The target is a DUF86 domain-containing protein from Ideonella sp., or possibly one domain of it. Its site is a mostly helical surface where nonpolar side chains lie among charged and polar ones.

Target sequence: MSYQPRLLDYLEHMEEGLEVATQALADVEENVFVNEHASVRLIAFGVRAAILQIGEAAISIHKRYRAFEDAHPEVEWAKIGDMRNFLAHEYFAVDYQLIWDAVKHFMPILQAQLPALRSHAEKLEPPSSQPAYRPKP

The starting design, a 76-residue minibinder: SVRDEDLSPISLETLGKLARLALRQWDLAVRLYEEKARGAGVSDEAVERVAERMRESRERLAEEFDAAGDALAARQ

All structures and binding changes here are computed from modelled interfaces, not measured. Each step mutates the best design so far and is compared with it. Mutated residues always belong to the binder, and the partners they touch belong to the target.

Leu61, in the binder's third helix, grazes the target's Leu42 and Phe45. Is binding weaker or stronger with proline in its place?

Result: Much weaker, by prediction. The binder has no reliable placement, probably because proline disrupts the helix.

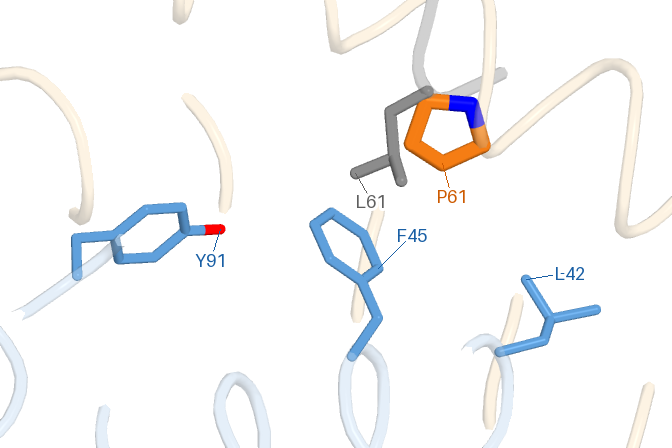
Proline in place of Leu61 near Leu42, Phe45 and Tyr91, with the old side chain gray, the new one orange and target residues blue. Throughout, dashed lines are the polar contacts of just the one model drawn; the discussion ignores those that don't recur across predictions.

Asp6 brushes Ser39, Leu18 rests against Ala24, Ile43 and Gly46, and Ala22 skims Phe45, Gly46 and Ala49. What's the likely effect of histidine in place of Asp6, proline in place of Leu18 and isoleucine in place of Ala22?

Result: Likely a large loss in binding, with no dependable docking. Proline within the second helix is the main suspect, though it is not tested alone.

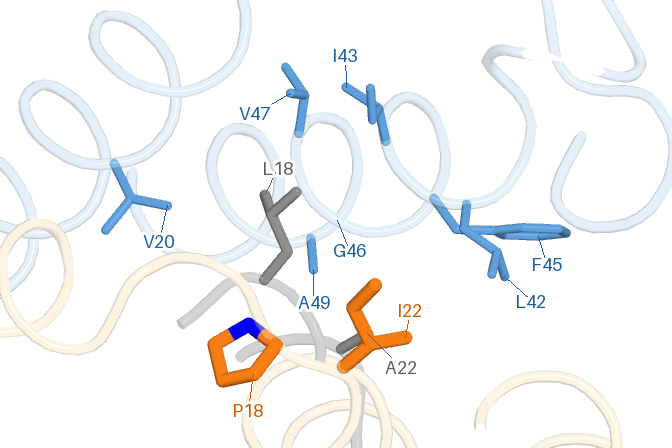
Isoleucine 22 and proline 18, overlaid on the earlier pose, near Ile43, Phe45, Gly46 and Ala49.

Val2 touches Val32, Leu28 grazes Glu56, and Phe65 lies against Leu42. Does recognition improve with alanine in place of Val2, lysine in place of Leu28 and leucine in place of Phe65?

Result: No, predicted recognition worsens, and the binder's position is uncertain. Smaller side chains at 2 and 65 may give up useful nonpolar contact.

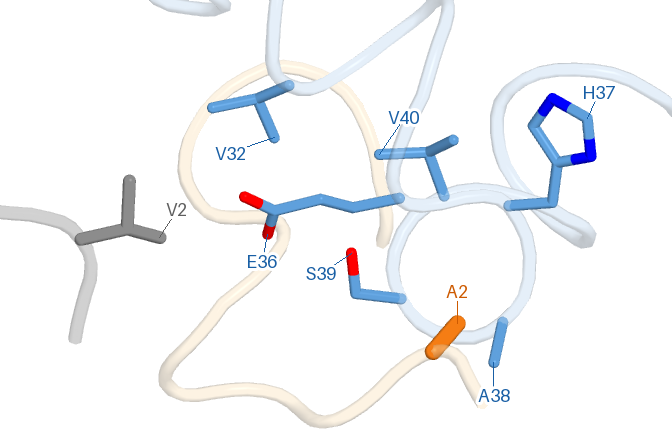
Alanine in place of Val2, overlaid on the earlier pose, near Val32, Ala38 and Val40.

Leu7 has no steady partner, Leu18 meets Ala24, Ile43 and Gly46, and Leu28 grazes Glu56. Do phenylalanines in place of Leu7 and Leu18, with methionine in place of Leu28, make a gain-of-binding variant?

Result: No, it is predicted to lose binding and finds no clear placement. A ring at 18 may crowd the target's helices.

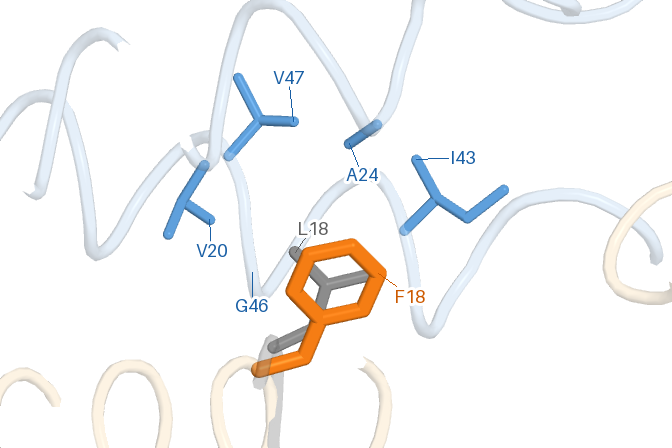
Phenylalanine in place of Leu18, near Val20, Ala24, Ile43, Gly46 and Val47.

Ile10 leans on Ile43, Ala22 skims Phe45, Gly46 and Ala49, and Phe65 touches Leu42. Weaker or stronger: the binder with tryptophans in place of Ile10 and Ala22, and methionine in place of Phe65?

Result: Much weaker in the model, with no trustworthy docking. The bulky rings may not fit, but blame cannot be assigned.

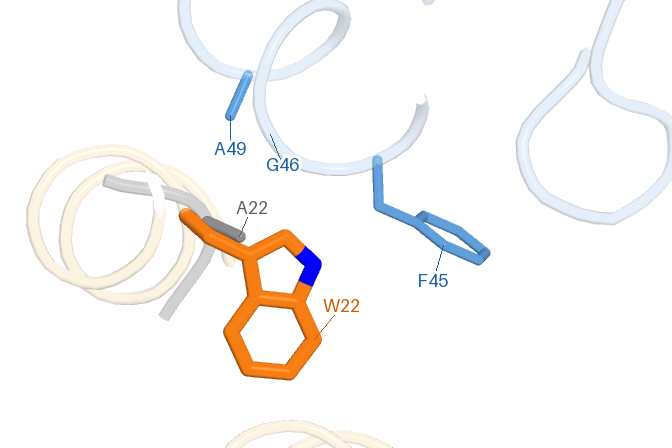
Tryptophan in place of Ala22, near Phe45, Gly46 and Ala49.

What's the likely effect of lysine in place of Ile10, the loop residue that leans on Ile43?

Result: Likely no real change. The pose shifts, Lys10 only brushes Gln23, and the binder's Arg24 gains a hydrogen bond to Gln53, perhaps offsetting the lost contact. The starting design is retained.

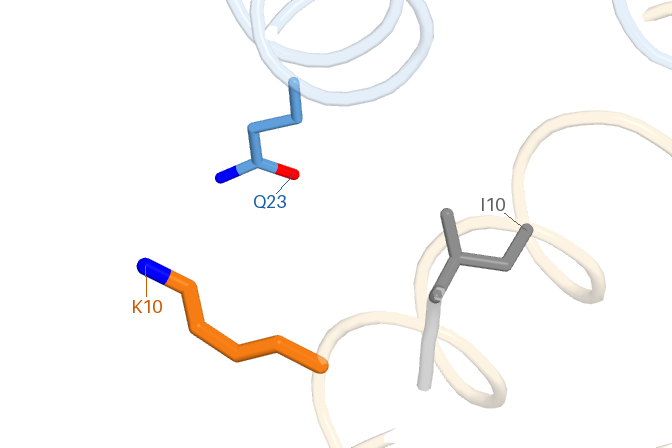
Lysine in place of Ile10 near Gln23, with the old binder overlaid on the new pose.

In the first helix, Glu5 and Leu7 lack steady partners, while Asp6 brushes Ser39. Does recognition improve with tyrosine in place of Glu5, glutamate in place of Asp6 and phenylalanine in place of Leu7?

Result: Yes, predicted recognition improves, and all three mutations are carried forward. Tyr5 lies against Leu42 and Ile43 and hydrogen-bonds to Leu42's backbone, while the binder's Trp26 picks up Phe92. Glu6 and Phe7 make no steady contact, so tyrosine is the likeliest contributor, though it is not isolated.

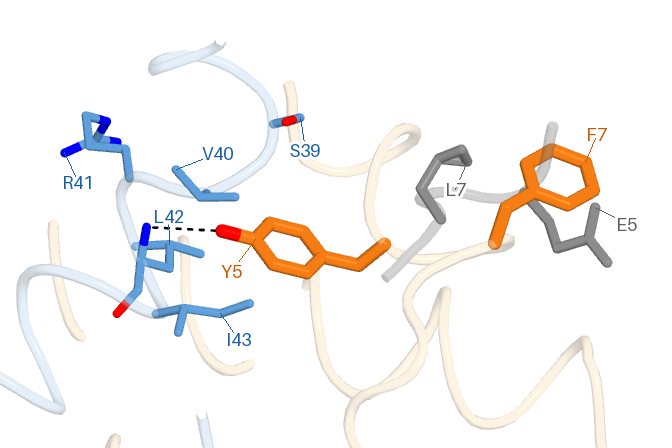
Tyrosine 5 and phenylalanine 7 by the stretch from Ser39 to Ile43, with the old binder overlaid on the new pose.

Leu21, in the second helix, sits against Val20 and Ala50. Should glutamine in its place be considered a gain-of-binding mutation?

Result: No, it is predicted to lose much binding, leaving the binder without a reliable position. A polar amide probably suits this greasy patch poorly.

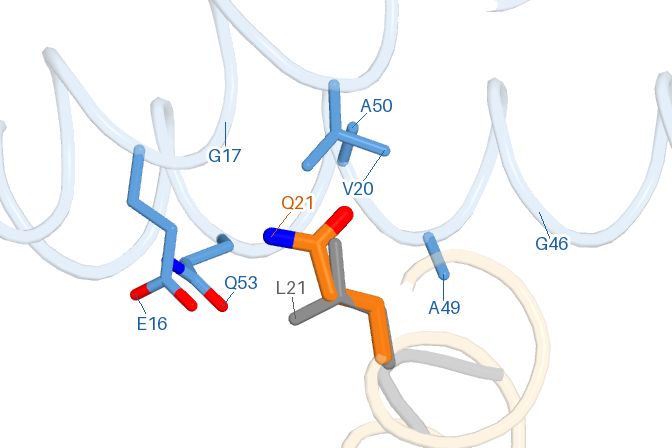
Glutamine in place of Leu21, near Val20, Gly46, Ala49 and Ala50.

Pro9, in the first helix, touches Asp27. Is the binder weaker or stronger with valine in its place?

Result: Much stronger, by prediction, and valine stays. It contacts both Asp27 and Val28. The binder's Tyr5 now reaches Val40 and the backbone of Glu29, and its Arg3 meets Leu42, although its Gln25 loses a hydrogen bond to Glu56 and its Glu64 leaves Leu42. A compact side chain without proline's constraint may let this end settle against the target.

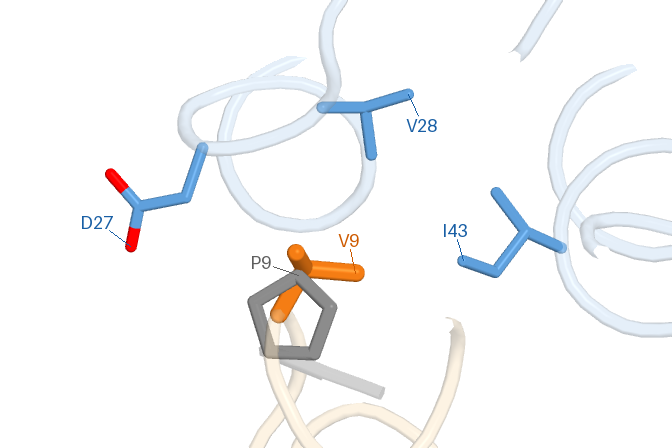
Valine in place of Pro9, near Asp27, Val28 and Ile43.

Glu6 now nestles against Ser39, Val40, Leu42 and Ile43, hydrogen-bonding to the backbone from Arg41 to Ile43. Arg53 has no steady partner, and Glu64 forms a salt bridge with Arg41. What's the likely effect of leucine in place of Glu6, isoleucine in place of Arg53 and aspartate in place of Glu64?

Result: Likely no real change, and none is kept. Leu6 retains only Ile43, Ile53 stays free, and Asp64 preserves the salt bridge. The contacts do not explain why losing those hydrogen bonds costs so little.

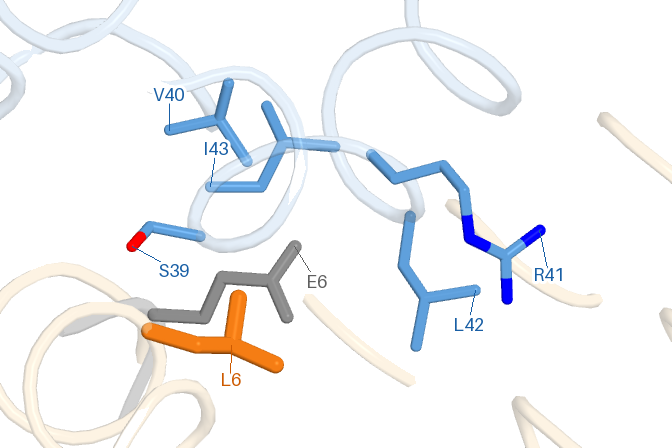
Leucine in place of Glu6, beside the stretch from Ser39 to Ile43.

Val2 now touches Ala38, Ala22 skims Phe45, Gly46 and Ala49, and Lys36 has no steady partner. Does recognition improve with phenylalanine in place of Val2, leucine in place of Ala22 and threonine in place of Lys36?

Result: No, predicted recognition is about the same, and the variant is set aside. Phe2 keeps Ala38, Leu22 presses against Phae45 and Ala49, and Thr36 reaches His89. Extra contact need not bring a gain.

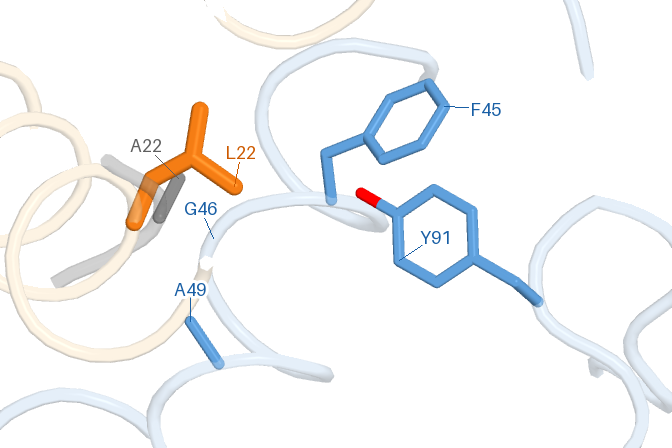
Leucine in place of Ala22, near Phe45, Gly46, Ala49 and Tyr91.

Val9 rests against Asp27 and Val28. Does leucine in its place make a gain-of-binding variant?

Result: No, a large loss is predicted. Leu9 only grazes those partners, while the binder's Arg3 loses Leu42 and its Tyr5 loses the bond to Glu29's backbone. The longer side chain probably unseats the first helix.

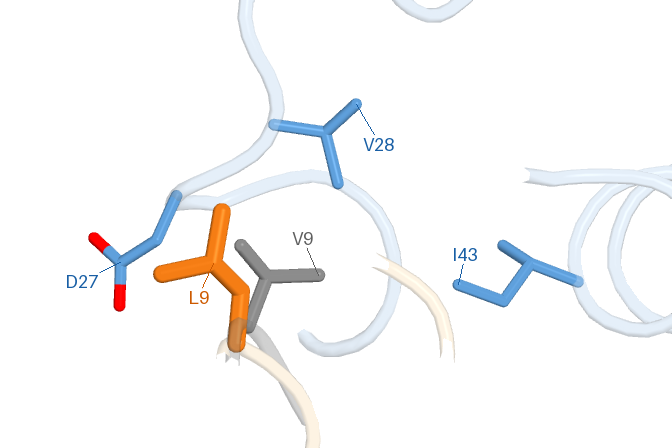
Leucine in place of Val9, near Asp27, Val28 and Ile43.

Leu15 brushes Leu42, Arg24 forms a salt bridge with Glu16 and a hydrogen bond with Gln53, and Ala29 grazes Leu52. Weaker or stronger: arginine in place of Leu15, phenylalanine in place of Arg24 and aspartate in place of Ala29?

Result: Much weaker in the model. Asp29 meets Tyr91, but Arg15 and Phe24 have no steady partners, and Tyr5 loses its bond to the target's Glu29 backbone. Removing Arg24's polar links plausibly contributes.

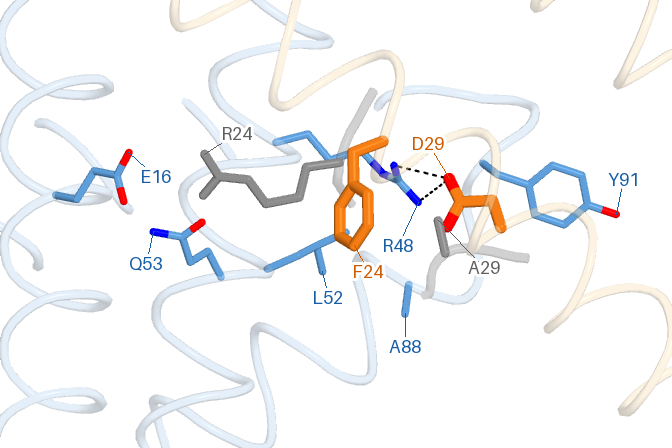
Phenylalanine 24 and aspartate 29, near Glu16, Leu52, Gln53 and Tyr91.

Ile10 now sits against both Ala24 and Ile43. What's the likely effect of tryptophan alone in its place?

Result: Likely a large loss in binding. Trp10 keeps Ile43 and hydrogen-bonds to Ala24's backbone, but the binder's Arg3, Tyr5 and Glu6 all lose contacts. The rigid ring may displace these neighbours, whereas flexible lysine could bend away in the earlier design.

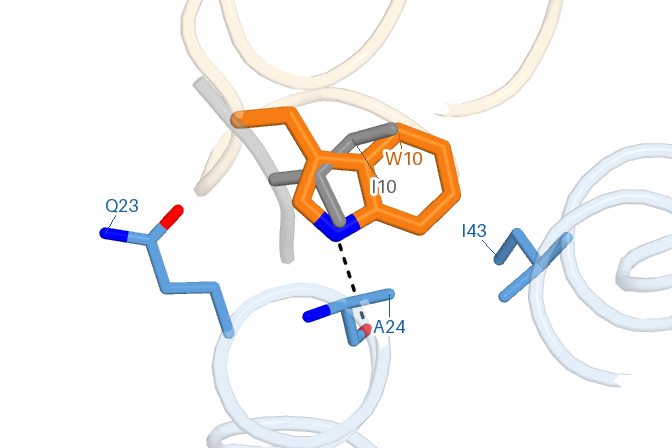
Tryptophan in place of Ile10, near Gln23, Ala24 and Ile43.

Tyr5 hydrogen-bonds to Glu29 and lies against Val32 and Val40, Leu32 touches Arg84, and Phe65 meets Leu42. Does recognition improve with leucine in place of Tyr5, glutamate in place of Leu32 and methionine in place of Phe65?

Result: No, predicted recognition worsens greatly. Glu32 forms a salt bridge with Arg84 and Met65 keeps Leu42, but Leu5 has no steady partner. Losing tyrosine's ring and hydroxyl is the likeliest cause.

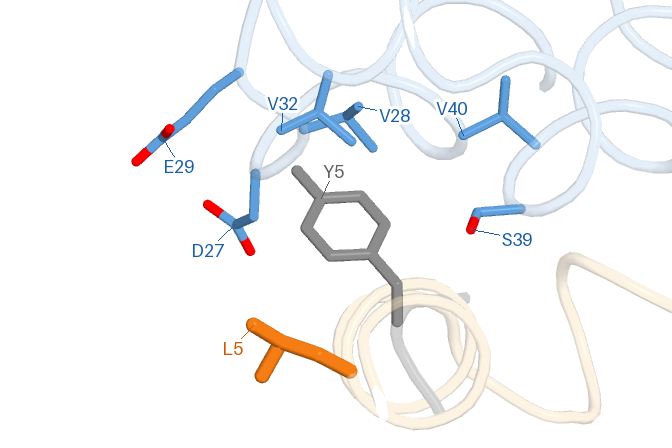
Leucine in place of Tyr5, near Glu29, Val32 and Val40.

Leu28 now rests against Glu56, Val30 has no steady partner, and Phe65 touches Leu42. Do arginine in place of Leu28, isoleucine in place of Val30 and tyrosine in place of Phe65 make a gain-of-binding variant?

Result: Yes, it is predicted to gain binding, and all three are kept. Arg28 adds a salt bridge to Glu56, Tyr65 adds hydrogen bonds to the backbone of Leu42 and Gly46, and Ile30 stays free. Both new polar links plausibly help, although lysine at 28 belonged to a weaker variant earlier.

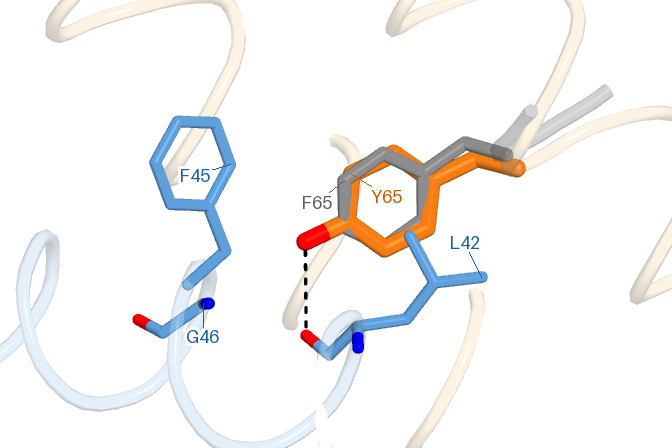
Tyrosine in place of Phe65, near Leu42, Phe45 and Gly46.

This design is the best overall, with a confidently modelled interface and far better predicted binding than the start. It carries Tyr5, Glu6, Phe7, Val9, Arg28, Ile30 and Tyr65.

Final sequence: SVRDYEFSVISLETLGKLARLALRQWDRAIRLYEEKARGAGVSDEAVERVAERMRESRERLAEEYDAAGDALAARQ

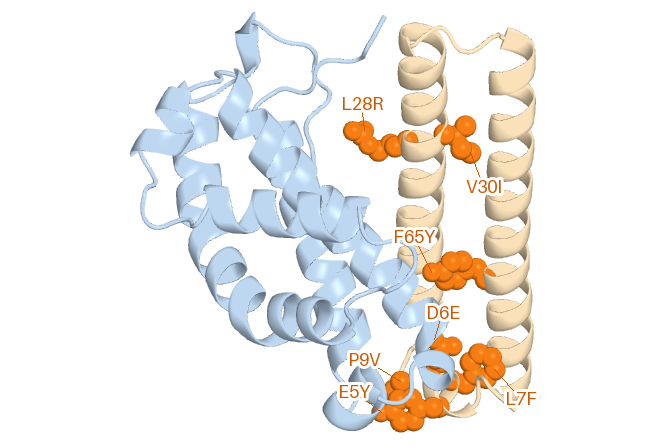
The final complex, with the target pale blue, the binder pale orange and side chains that differ from the start as orange spheres.

The predictions favor a nonpolar centre, with binder leucines at 18 and 21 covering the target's Val20, Ala24, Ile43 and Ala50. Beside it, they favor compact valine at 9 against Asp27 and Val28, and isoleucine at 10. Evidence from combined mutations also supports tyrosines at 5 and 65, which pair ring contact with hydrogen bonds, and arginines at 24 and 28 facing the target's Glu16 and Glu56. Either acid at 64 can pair with its Arg41. The predictions argue against proline at helical positions 9, 18 and 61, polar glutamine at 21, and extra bulk at 9, 10 and probably 18.